Biochemist: How does the starting antibody Fv sit on its target, large ribosomal subunit protein bL28? Here are the sequences.

Target: MARRCELTGKGTQTGHLVSHSNHKTKTVFRPNLVNVTLQSDALGRSIRLRVSANALRTVDHRGGLDAFLVKAPAGELSPGALILKRDIEKKLAAN

Starting design: VH: QVQLQESGAEVMKPGASVKISCKATGYTFTKFYIEWMKQRPGGGLEYIGEIFPKNGLIYYNEKFKGKATFTADTSSNTAYMQLSSLTSEDSAVYYCARLISASGYWGQGTTLTVSS VL: DIELTQSPATLSVTPGDSVSLSCRASQSDDDDLHWYQQKSHEPPRLLIKYTKELESGIPSRFSGSGSGTDFTLSINSVETEDFGMYFCGQRGSWQYTFGGGTKLEIK

Co-folded model of the target and the binder:
Amino acid sequence: MARRCELTGKGTQTGHLVSHSNHKTKTVFRPNLVNVTLQSDALGRSIRLRVSANALRTVDHRGGLDAFLVKAPAGELSPGALILKRDIEKKLAAN
Amino acid sequence: QVQLQESGAEVMKPGASVKISCKATGYTFTKFYIEWMKQRPGGGLEYIGEIFPKNGLIYYNEKFKGKATFTADTSSNTAYMQLSSLTSEDSAVYYCARLISASGYWGQGTTLTVSS
Amino acid sequence: DIELTQSPATLSVTPGDSVSLSCRASQSDDDDLHWYQQKSHEPPRLLIKYTKELESGIPSRFSGSGSGTDFTLSINSVETEDFGMYFCGQRGSWQYTFGGGTKLEIK
Repeated sequence: MARRCELTGKGTQTGHLVSHSNHKTKTVFRPNLVNVTLQSDALGRSIRLRVSANALRTVDHRGGLDAFLVKAPAGELSPGALILKRDIEKKLAAN
Repeated sequence: QVQLQESGAEVMKPGASVKISCKATGYTFTKFYIEWMKQRPGGGLEYIGEIFPKNGLIYYNEKFKGKATFTADTSSNTAYMQLSSLTSEDSAVYYCARLISASGYWGQGTTLTVSS
Repeated sequence: DIELTQSPATLSVTPGDSVSLSCRASQSDDDDLHWYQQKSHEPPRLLIKYTKELESGIPSRFSGSGSGTDFTLSINSVETEDFGMYFCGQRGSWQYTFGGGTKLEIK
């Protein structure tokens, strides 16, 4: 399984920590991915996604999964999320 | 059917403030963003920003921060945009819209004329 | 922000002519480019979404093409009702941006 956010496609970051003894430790940060189930009212179903904490916060700030996907620029979405966006748009346009 | 009805045309003096309304009918007001757009005579559209009525989330185009203020009243299904410190540069037609990406519904437009 | 530059500013034609309108983006736009028509005293009307998808109810004489930074709206055999303003618009960021427009007028 790729270690990427299923909404944004963002992956692993690399960084390091500085201790109080001023000794540096090189650490590969895994992305802060969580498995969540998000409701899509437009699609009438729940969707299980592995997403970054930042992406989940953005979803909440944008008013939920449907509103987030409709508003998100296509270039900021993973290929799978873009398919969801287009499906949601079609459902909303039919209402 | 979805409709957005804007308030009527306004003629204002420089330095004044104006509040434009956008009444929404035919859909669940709290579930969609309302966008605001500006169009000067003979010009293109400028995105001012948007509001999500459910929770009051607002995003402003940086160019319009301090000029425009959005509110929404979920009891009357009405969105508002206030424009402050008016100048002749604010003379334009203002639209509200409910967009699903590219598609959606637009208000009829509110013409604002600022003249001394 | 992505800037959209439309050309020409004005296009004078006779009904029955076929025309092409250009929109250039300052950066690659991932096919998030849309075309609108606007008549006097009316809000914009969506014609083409996602570069080439014809909106429901729009006549098939309208078509869109392009990719990357260069996009074209084509009108095959202009009708009298087609005269007016045409804008490209996009969401390459979380905001909408629009081109300055092309006026299609009768010759």

Structural biologist: All the structures and binding effects here are computed predictions, not experimental findings. Binder residues carry H: or L: for the heavy or light chain, target residues have no prefix, and numbering is sequential along each chain.

H:Glu35 and H:Glu50 form salt bridges with Lys71, H:Glu50 also pairs with Arg62, and L:Glu53 pairs with Arg86. CDR-H2 lies against His61 through Ala67, while CDR-H3 meets Val70, Glu89 and Leu92. L:Trp94 spreads across Arg62, Phe68, Lys71, Ala72, Pro73 and Glu76.

Biochemist: In CDR-H2, H:Leu57 rests against His61 and Arg62. Is H:L57N a gain-of-affinity mutation?

Structural biologist: Yes, predicted affinity improves, and this mutant becomes the running best. Asparagine stays against His61 and hydrogen bonds to both its backbone and side chain. A small amide probably suits this polar spot better than leucine, whose side chain cannot make such bonds.

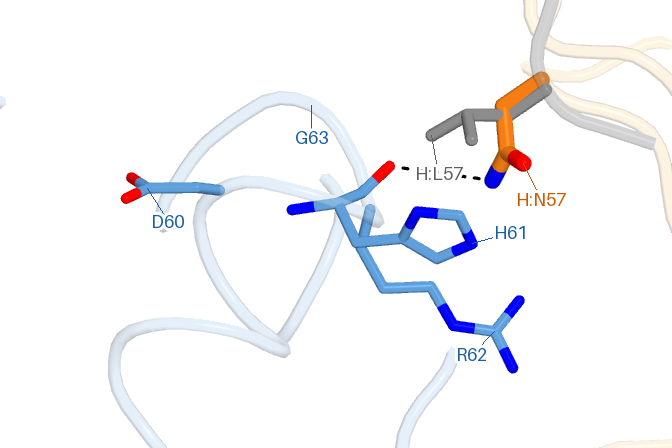
H:L57N beside Asp60, His61, Arg62 and Gly63, with the old side chain gray, the new one orange and target residues blue. In every panel, a dashed line is a polar contact in that particular model; the description keeps to bonds found in a majority of the models.

Biochemist: H:Phe52 covers Gly63 and Ala67. L:Arg91, in CDR-L3, touches Lys71 and bonds to its backbone. How does binding shift with H:F52Y/L:R91S?

Structural biologist: It shifts upward in the model, and both mutations are kept. Tyrosine preserves the ring's contacts, serine only grazes Pro73, and L:Asp32 settles against Pro73 and Ala74. Removing a positive charge near Arg62 and Lys71 may relieve repulsion, though neither mutation can be credited alone.

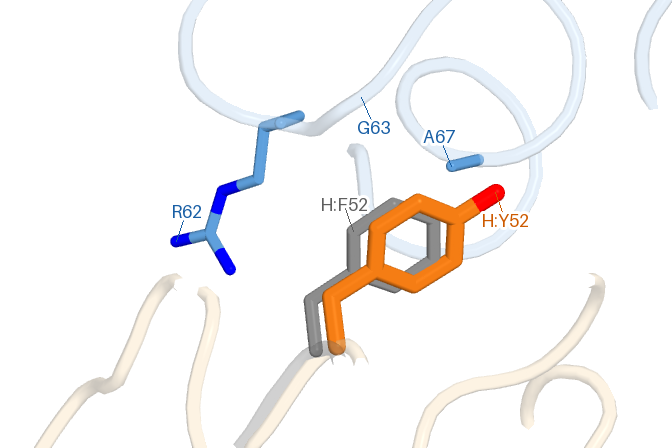
H:F52Y with the target's Arg62, Gly63 and Ala67.

Biochemist: H:Lys31 in CDR-H1 just brushes Asp41, while H:Ile100 in CDR-H3 nestles against Val70, Glu89 and Leu92. Is H:K31S/H:I100S likely to hurt the interaction?

Structural biologist: Yes, it is predicted to hurt badly. H:Ser31 hardly reaches Leu92, H:Ser100 only skims Val70 and Lys71, and some packing on Arg62 and Lys71 disappears elsewhere. Lost hydrophobic bulk is a plausible cause, but this pair alone cannot assign blame.

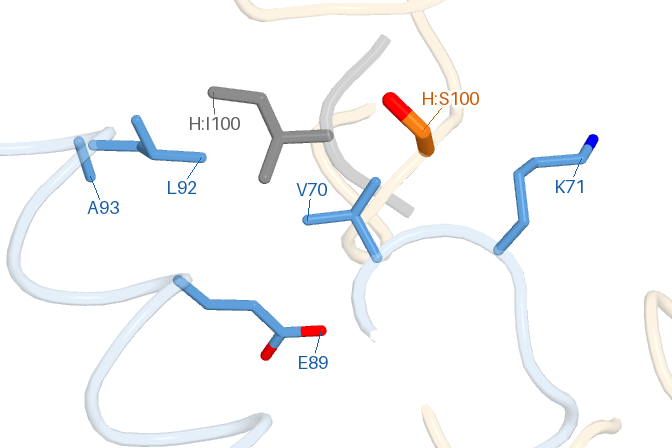
H:I100S among the target's Val70, Lys71, Glu89 and Leu92.

Biochemist: H:Tyr105 in CDR-H3 has no stable target contact, and L:Ser91 grazes Pro73. Does H:Y105F/L:S91G weaken the binder's hold?

Structural biologist: Yes, the computed hold is greatly reduced. Phenylalanine remains off the target and glycine still grazes Pro73, while L:Asp32 loses Ala74. The contacts don't explain so large a drop; altered loop flexibility or support is one possibility.

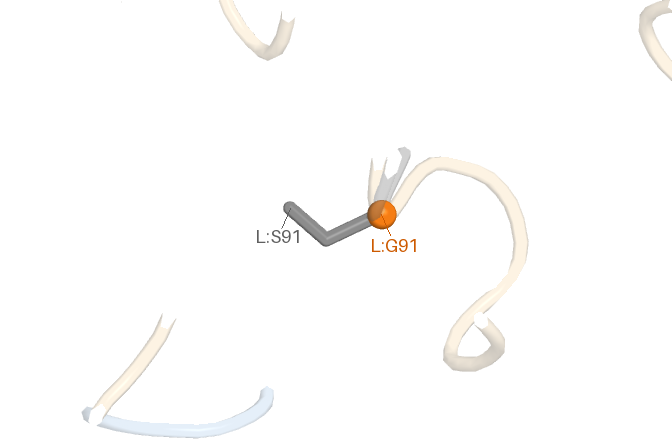
L:S91G, with no target residue close enough to draw.

Biochemist: H:Tyr59 lies against His61 and Arg62, bonding to His61, and L:Tyr50 lies against Arg86 and Glu89, bonding to Glu89. H:Ile100 has its Val70, Glu89 and Leu92 patch, and L:Asp30 brushes Gly75. Would H:Y59L/H:I100V/L:D30E/L:Y50H bind better or worse than the running best?

Structural biologist: Neither; it is predicted to bind about the same and is not kept. Valine retains the isoleucine's partners, suggesting a smaller branched hydrophobe can serve. Leucine skims Arg62, glutamate brushes Gly75, and histidine keeps only Arg86. H:Ser101 also loses its hydrogen bonds, without an evident net cost.

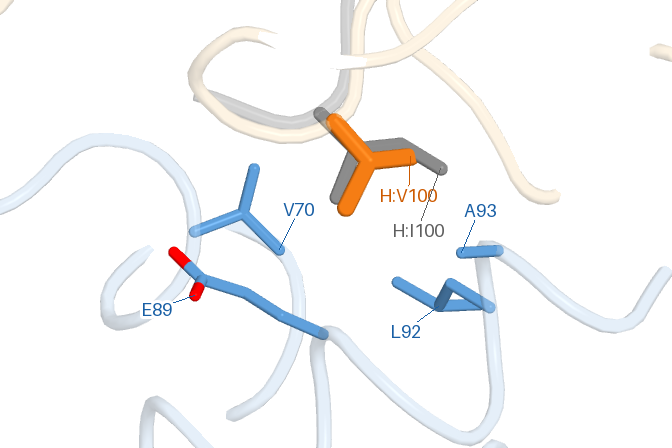
H:I100V beside the target's Val70, Glu89, Leu92 and Ala93.

Biochemist: Back to H:Lys31 and its faint touch on Asp41. Does H:K31S alone gain affinity?

Structural biologist: No, predicted affinity is essentially unchanged, so lysine stays. Serine makes no lasting contact, which suggests that the lysine's proximity to Asp41 contributes little here despite their opposite charges.

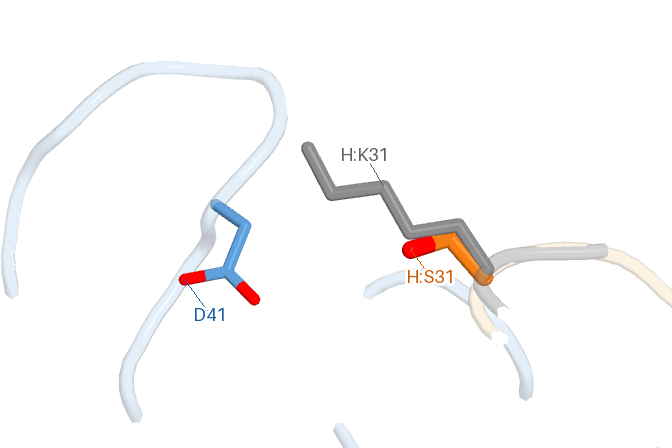
H:K31S near the target's Asp41.

Biochemist: H:Tyr52 covers Gly63 and Ala67, H:Arg98 has no steady partner on the target, L:Glu53 pairs with Arg86, and L:Tyr96 brushes Lys71. Which way does binding move, if at all, with H:Y52W/H:R98Y/L:E53F/L:Y96N?

Structural biologist: Sharply downward in the prediction. Tryptophan keeps Gly63 and Ala67, and H:Tyr98 bonds to the Leu92 backbone, but both new light-chain residues lose contact. H:Ser101 gives up its bonds to Val70 and Lys85. Losing the Arg86 salt bridge may contribute, though the four mutations cannot be separated.

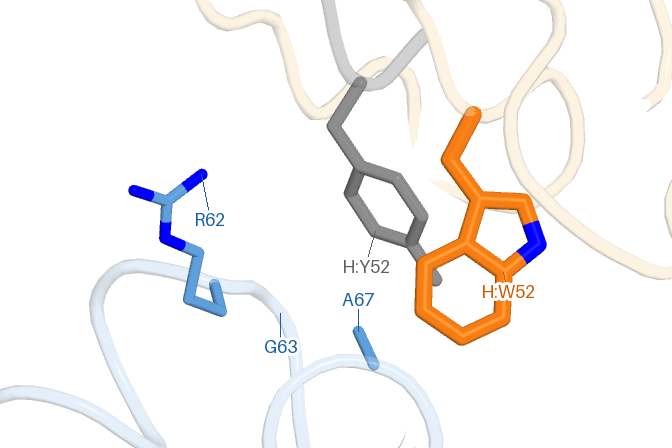
H:Y52W with the target's Arg62, Gly63 and Ala67.

Biochemist: Take H:Ile100 by itself, against Val70, Glu89 and Leu92. Is H:I100S likely to hurt?

Structural biologist: Yes, binding is expected to weaken. Serine only skims Val70 and Lys71, apparently too short and polar to cover the nonpolar surface of Val70 and Leu92. The loss is smaller than with H:K31S alongside, even though that mutation is neutral alone.

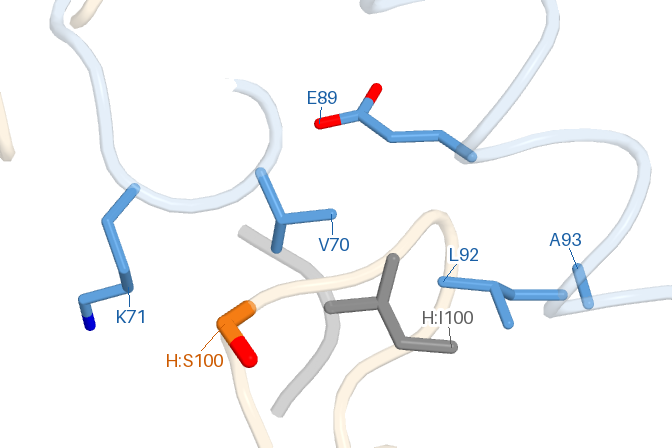
H:I100S with the target's Val70, Lys71, Glu89, Leu92 and Ala93.

Biochemist: H:Tyr52 lies over Gly63 and Ala67, and L:Gly92 in CDR-L3 just reaches Pro73. Does H:Y52S/L:G92F loosen the hold?

Structural biologist: Yes, the modelled hold is reduced. Serine loses contact, and phenylalanine, for all its size, still only grazes Pro73. H:Lys54 gains a bond to the Gly63 backbone. I suspect the missing ring at H:52, although the light-chain mutation could share responsibility.

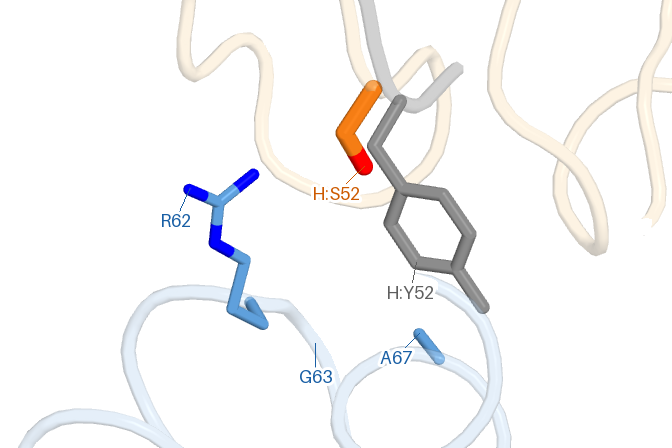
H:Y52S beside the target's Arg62, Gly63 and Ala67.

Biochemist: H:Ser101 in CDR-H3 hydrogen bonds to Lys85, Glu89 and the Val70 backbone. Would H:S101L bind better or worse than the running best?

Structural biologist: Far worse, by prediction. The binder cannot be placed reliably, so there are no new contacts to interpret. Leucine lacks the hydroxyl and is much larger. Since an earlier mutant loses these bonds without a net penalty, crowding seems the likelier problem.

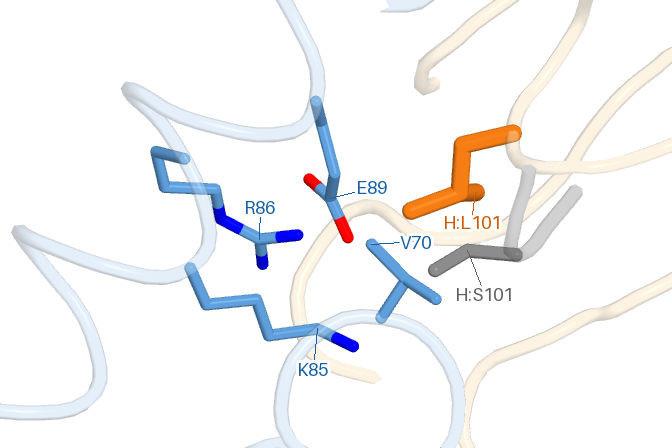
H:S101L among the target's Val70, Lys85, Arg86 and Glu89.

Biochemist: H:Phe32 in CDR-H1 leans on Leu92. Is H:F32L a gain-of-affinity mutation?

Structural biologist: No, computed affinity stays about level, and the running best stands. Leucine makes only glancing contact with Leu92, while L:Asp32 gains a bond to the Gly75 backbone. The aromatic ring appears dispensable here.

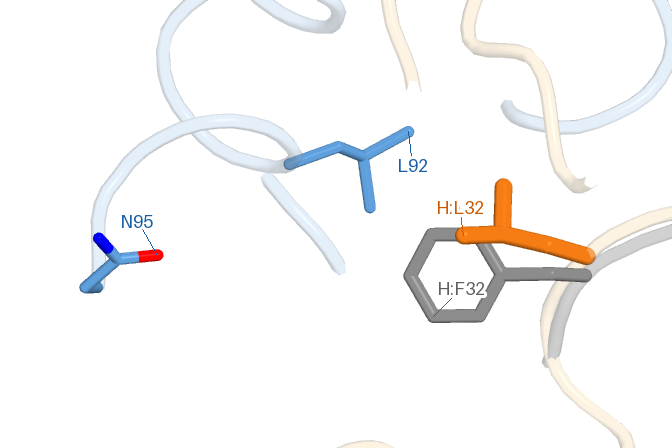
H:F32L near the target's Leu92 and Asn95.

Biochemist: H:Arg98 in CDR-H3 has no lasting target contact, and L:Asp30 in CDR-L1 brushes Gly75. How does binding shift with H:R98W/L:D30S?

Structural biologist: It doesn't shift appreciably in the model, and neither is kept. Tryptophan grazes Leu92, and serine grazes Ala74 and Gly75. H:Lys31 picks up Leu92 while H:Ile100 loses Val70, so small gains and losses may cancel.

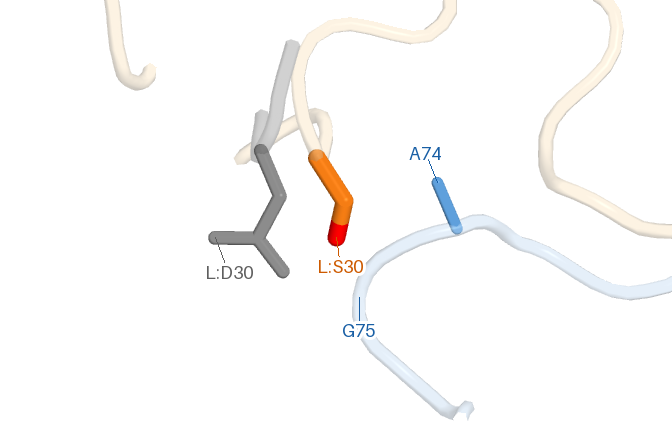
L:D30S beside the target's Ala74 and Gly75.

Biochemist: H:Tyr33 contacts Arg62 and Lys71 and bonds to the Arg62 backbone. H:Tyr52 covers Gly63 and Ala67, L:Tyr50 engages Arg86 and Glu89, and L:Ser91 grazes Pro73. Is H:Y33A/H:Y52F/L:Y50N/L:S91A likely to harm the interaction?

Structural biologist: Yes, the predicted harm is severe, and no trustworthy bound arrangement emerges. Removing aromatic side chains from two parts of the interface at once may be too much, but no single mutation can be blamed.

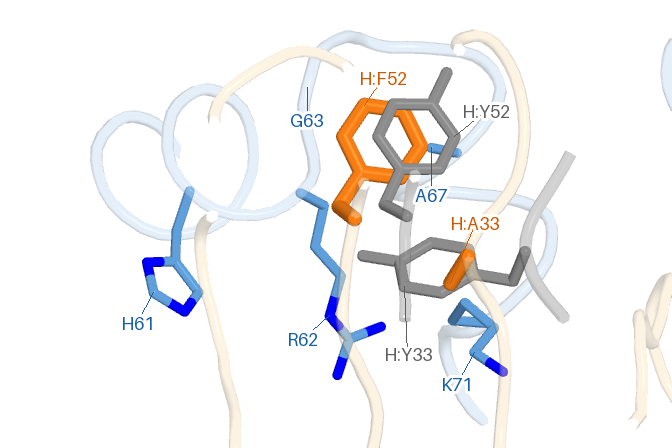
H:Y52F/H:Y33A with the target's His61, Arg62, Gly63, Ala67 and Lys71.

Biochemist: H:Tyr59 in CDR-H2 rests on His61 and Arg62, with a hydrogen bond to His61. Does H:Y59K reduce the hold?

Structural biologist: No, the predicted hold is about the same, and tyrosine stays. Lysine only brushes Arg62, and H:Tyr33 switches its bond from that residue's backbone to its side chain. As the earlier leucine also suggests, the tyrosine's contacts seem to add little.

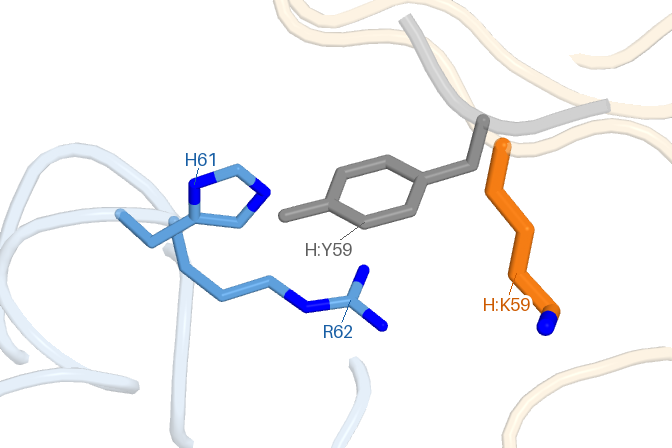
H:Y59K beside the target's His61 and Arg62.

Biochemist: With H:Arg98 off the target and L:Ser91 just reaching Pro73, would H:R98G/L:S91R bind better or worse than the running best?

Structural biologist: Much worse in the model. Glycine makes no contact, the restored arginine presses against Lys71, and the binder shifts, with H:Ile100 and H:Ser101 both losing Val70. Positive charge beside Lys71, a more flexible CDR-H3, or both could be responsible.

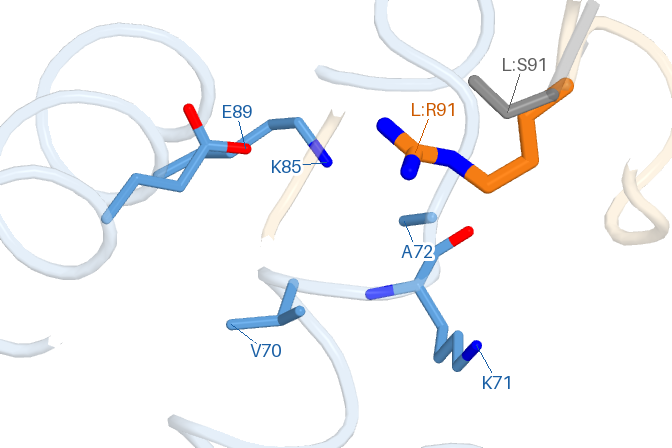
L:S91R with the target's Val70, Lys71, Ala72, Lys85 and Glu89.

Biochemist: Consider H:Tyr52 alone, over Gly63 and Ala67. Does H:Y52E gain affinity?

Structural biologist: No, it reduces predicted affinity. Glutamate only skims His61, Arg62, Gly63 and Ala67, and forms no salt bridge despite the nearby arginine. Glycine and alanine offer a shallow surface that a flat ring probably covers better than a carboxylate.

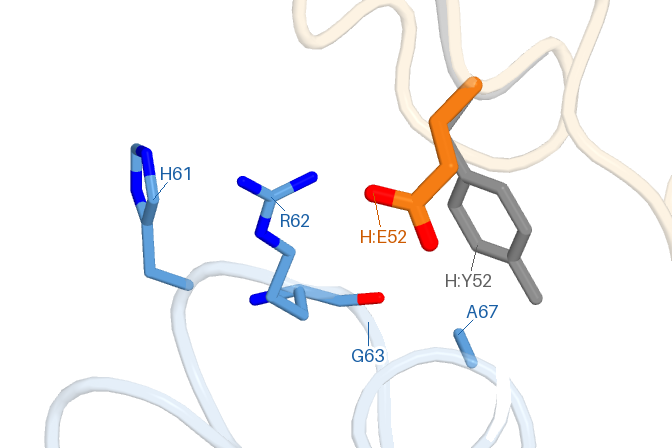
H:Y52E near the target's His61, Arg62, Gly63 and Ala67.

Biochemist: H:Asn55 lightly touches Asp60, His61 and Gly63. H:Arg98 is off the target, H:Leu99 brushes Val70, and H:Ser101 bonds to Val70, Lys85 and Glu89. How does binding shift with H:N55Q/H:R98S/H:L99M/H:S101A?

Structural biologist: Predicted binding shifts downward. Glutamine rests on Gly63, H:Ser98 makes no contact, and methionine still brushes Val70. Alanine touches Glu89 without the serine's bonds, and H:Ile100 loses Val70. A poorer fit of CDR-H3 is plausible, though no one mutation is isolated.

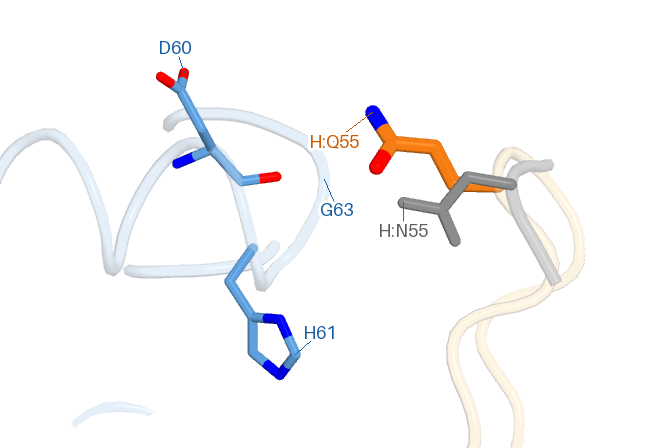
H:N55Q beside the target's Asp60, His61 and Gly63.

Biochemist: H:Phe32 leans on Leu92, and H:Tyr33 engages Arg62 and Lys71. L:Asp30 brushes Gly75, while L:Thr51 in CDR-L2 has no stable contact. Is H:F32L/H:Y33A/L:D30G/L:T51V likely to hurt?

Structural biologist: No, it is predicted to help, and all four are kept. H:Leu32 contacts Ala67 and Leu92, while the other three new residues stay off the target. H:Tyr52 leaves Gly63 to lie against Arg62 and hydrogen bond to it, and H:Lys31 settles on Asp41. The small alanine may let its neighbours rearrange. However, H:F32L alone is neutral and H:Y33A also occurs in a much poorer mutant, so the credit goes to the combination.

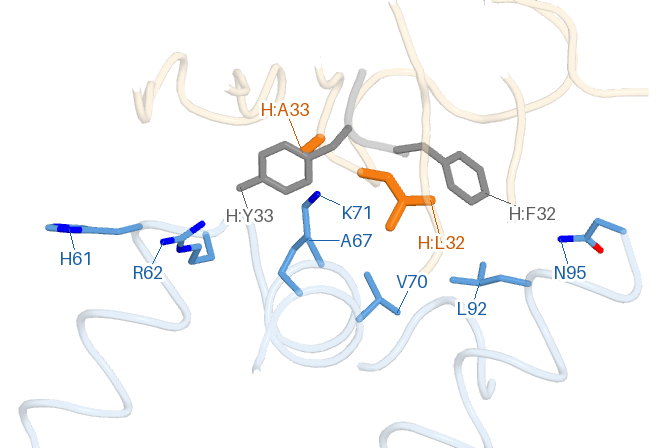
H:F32L/H:Y33A with target residues including Arg62, Ala67, Lys71 and Leu92.

Biochemist: Which design is best overall?

Structural biologist: That one, which is predicted to bind far better than the start. It carries H:F32L/H:Y33A/H:F52Y/H:L57N/L:D30G/L:T51V/L:R91S, and its interface is modelled with confidence.

Final design: VH: QVQLQESGAEVMKPGASVKISCKATGYTFTKLAIEWMKQRPGGGLEYIGEIYPKNGNIYYNEKFKGKATFTADTSSNTAYMQLSSLTSEDSAVYYCARLISASGYWGQGTTLTVSS VL: DIELTQSPATLSVTPGDSVSLSCRASQSDGDDLHWYQQKSHEPPRLLIKYVKELESGIPSRFSGSGSGTDFTLSINSVETEDFGMYFCGQSGSWQYTFGGGTKLEIK

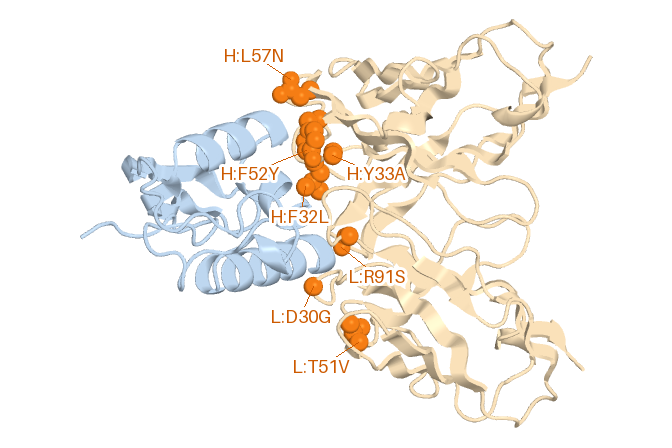
The whole final complex, with the target pale blue, the binder pale orange and side chains that differ from the start as orange spheres.

Biochemist: So what does this target want from a binder?

Structural biologist: The favored design meets its basic residues with acids: H:Glu35 and H:Glu50 at Lys71, H:Glu50 at Arg62, and L:Glu53 at Arg86. L:Trp94 provides broad aromatic contact. None of these is mutated alone, so their importance is inferred mainly from the structures.

The predictions favor a branched hydrophobe at H:100 against Val70 and Leu92, a small residue, preferably serine, at H:101, tyrosine at H:52 over Arg62 and Ala67, and asparagine at H:57 for bonding to His61. Serine at L:91 and the smaller pair at H:32 and H:33 are favored within combinations, while H:31 and H:59 tolerate the single mutations tried.

They argue against a small polar residue at H:100, bulk at H:101, and trading the H:52 ring for an acid or, probably, serine. With less certainty, they also disfavor glycine at L:91, or an arginine there that brings positive charge up against Lys71.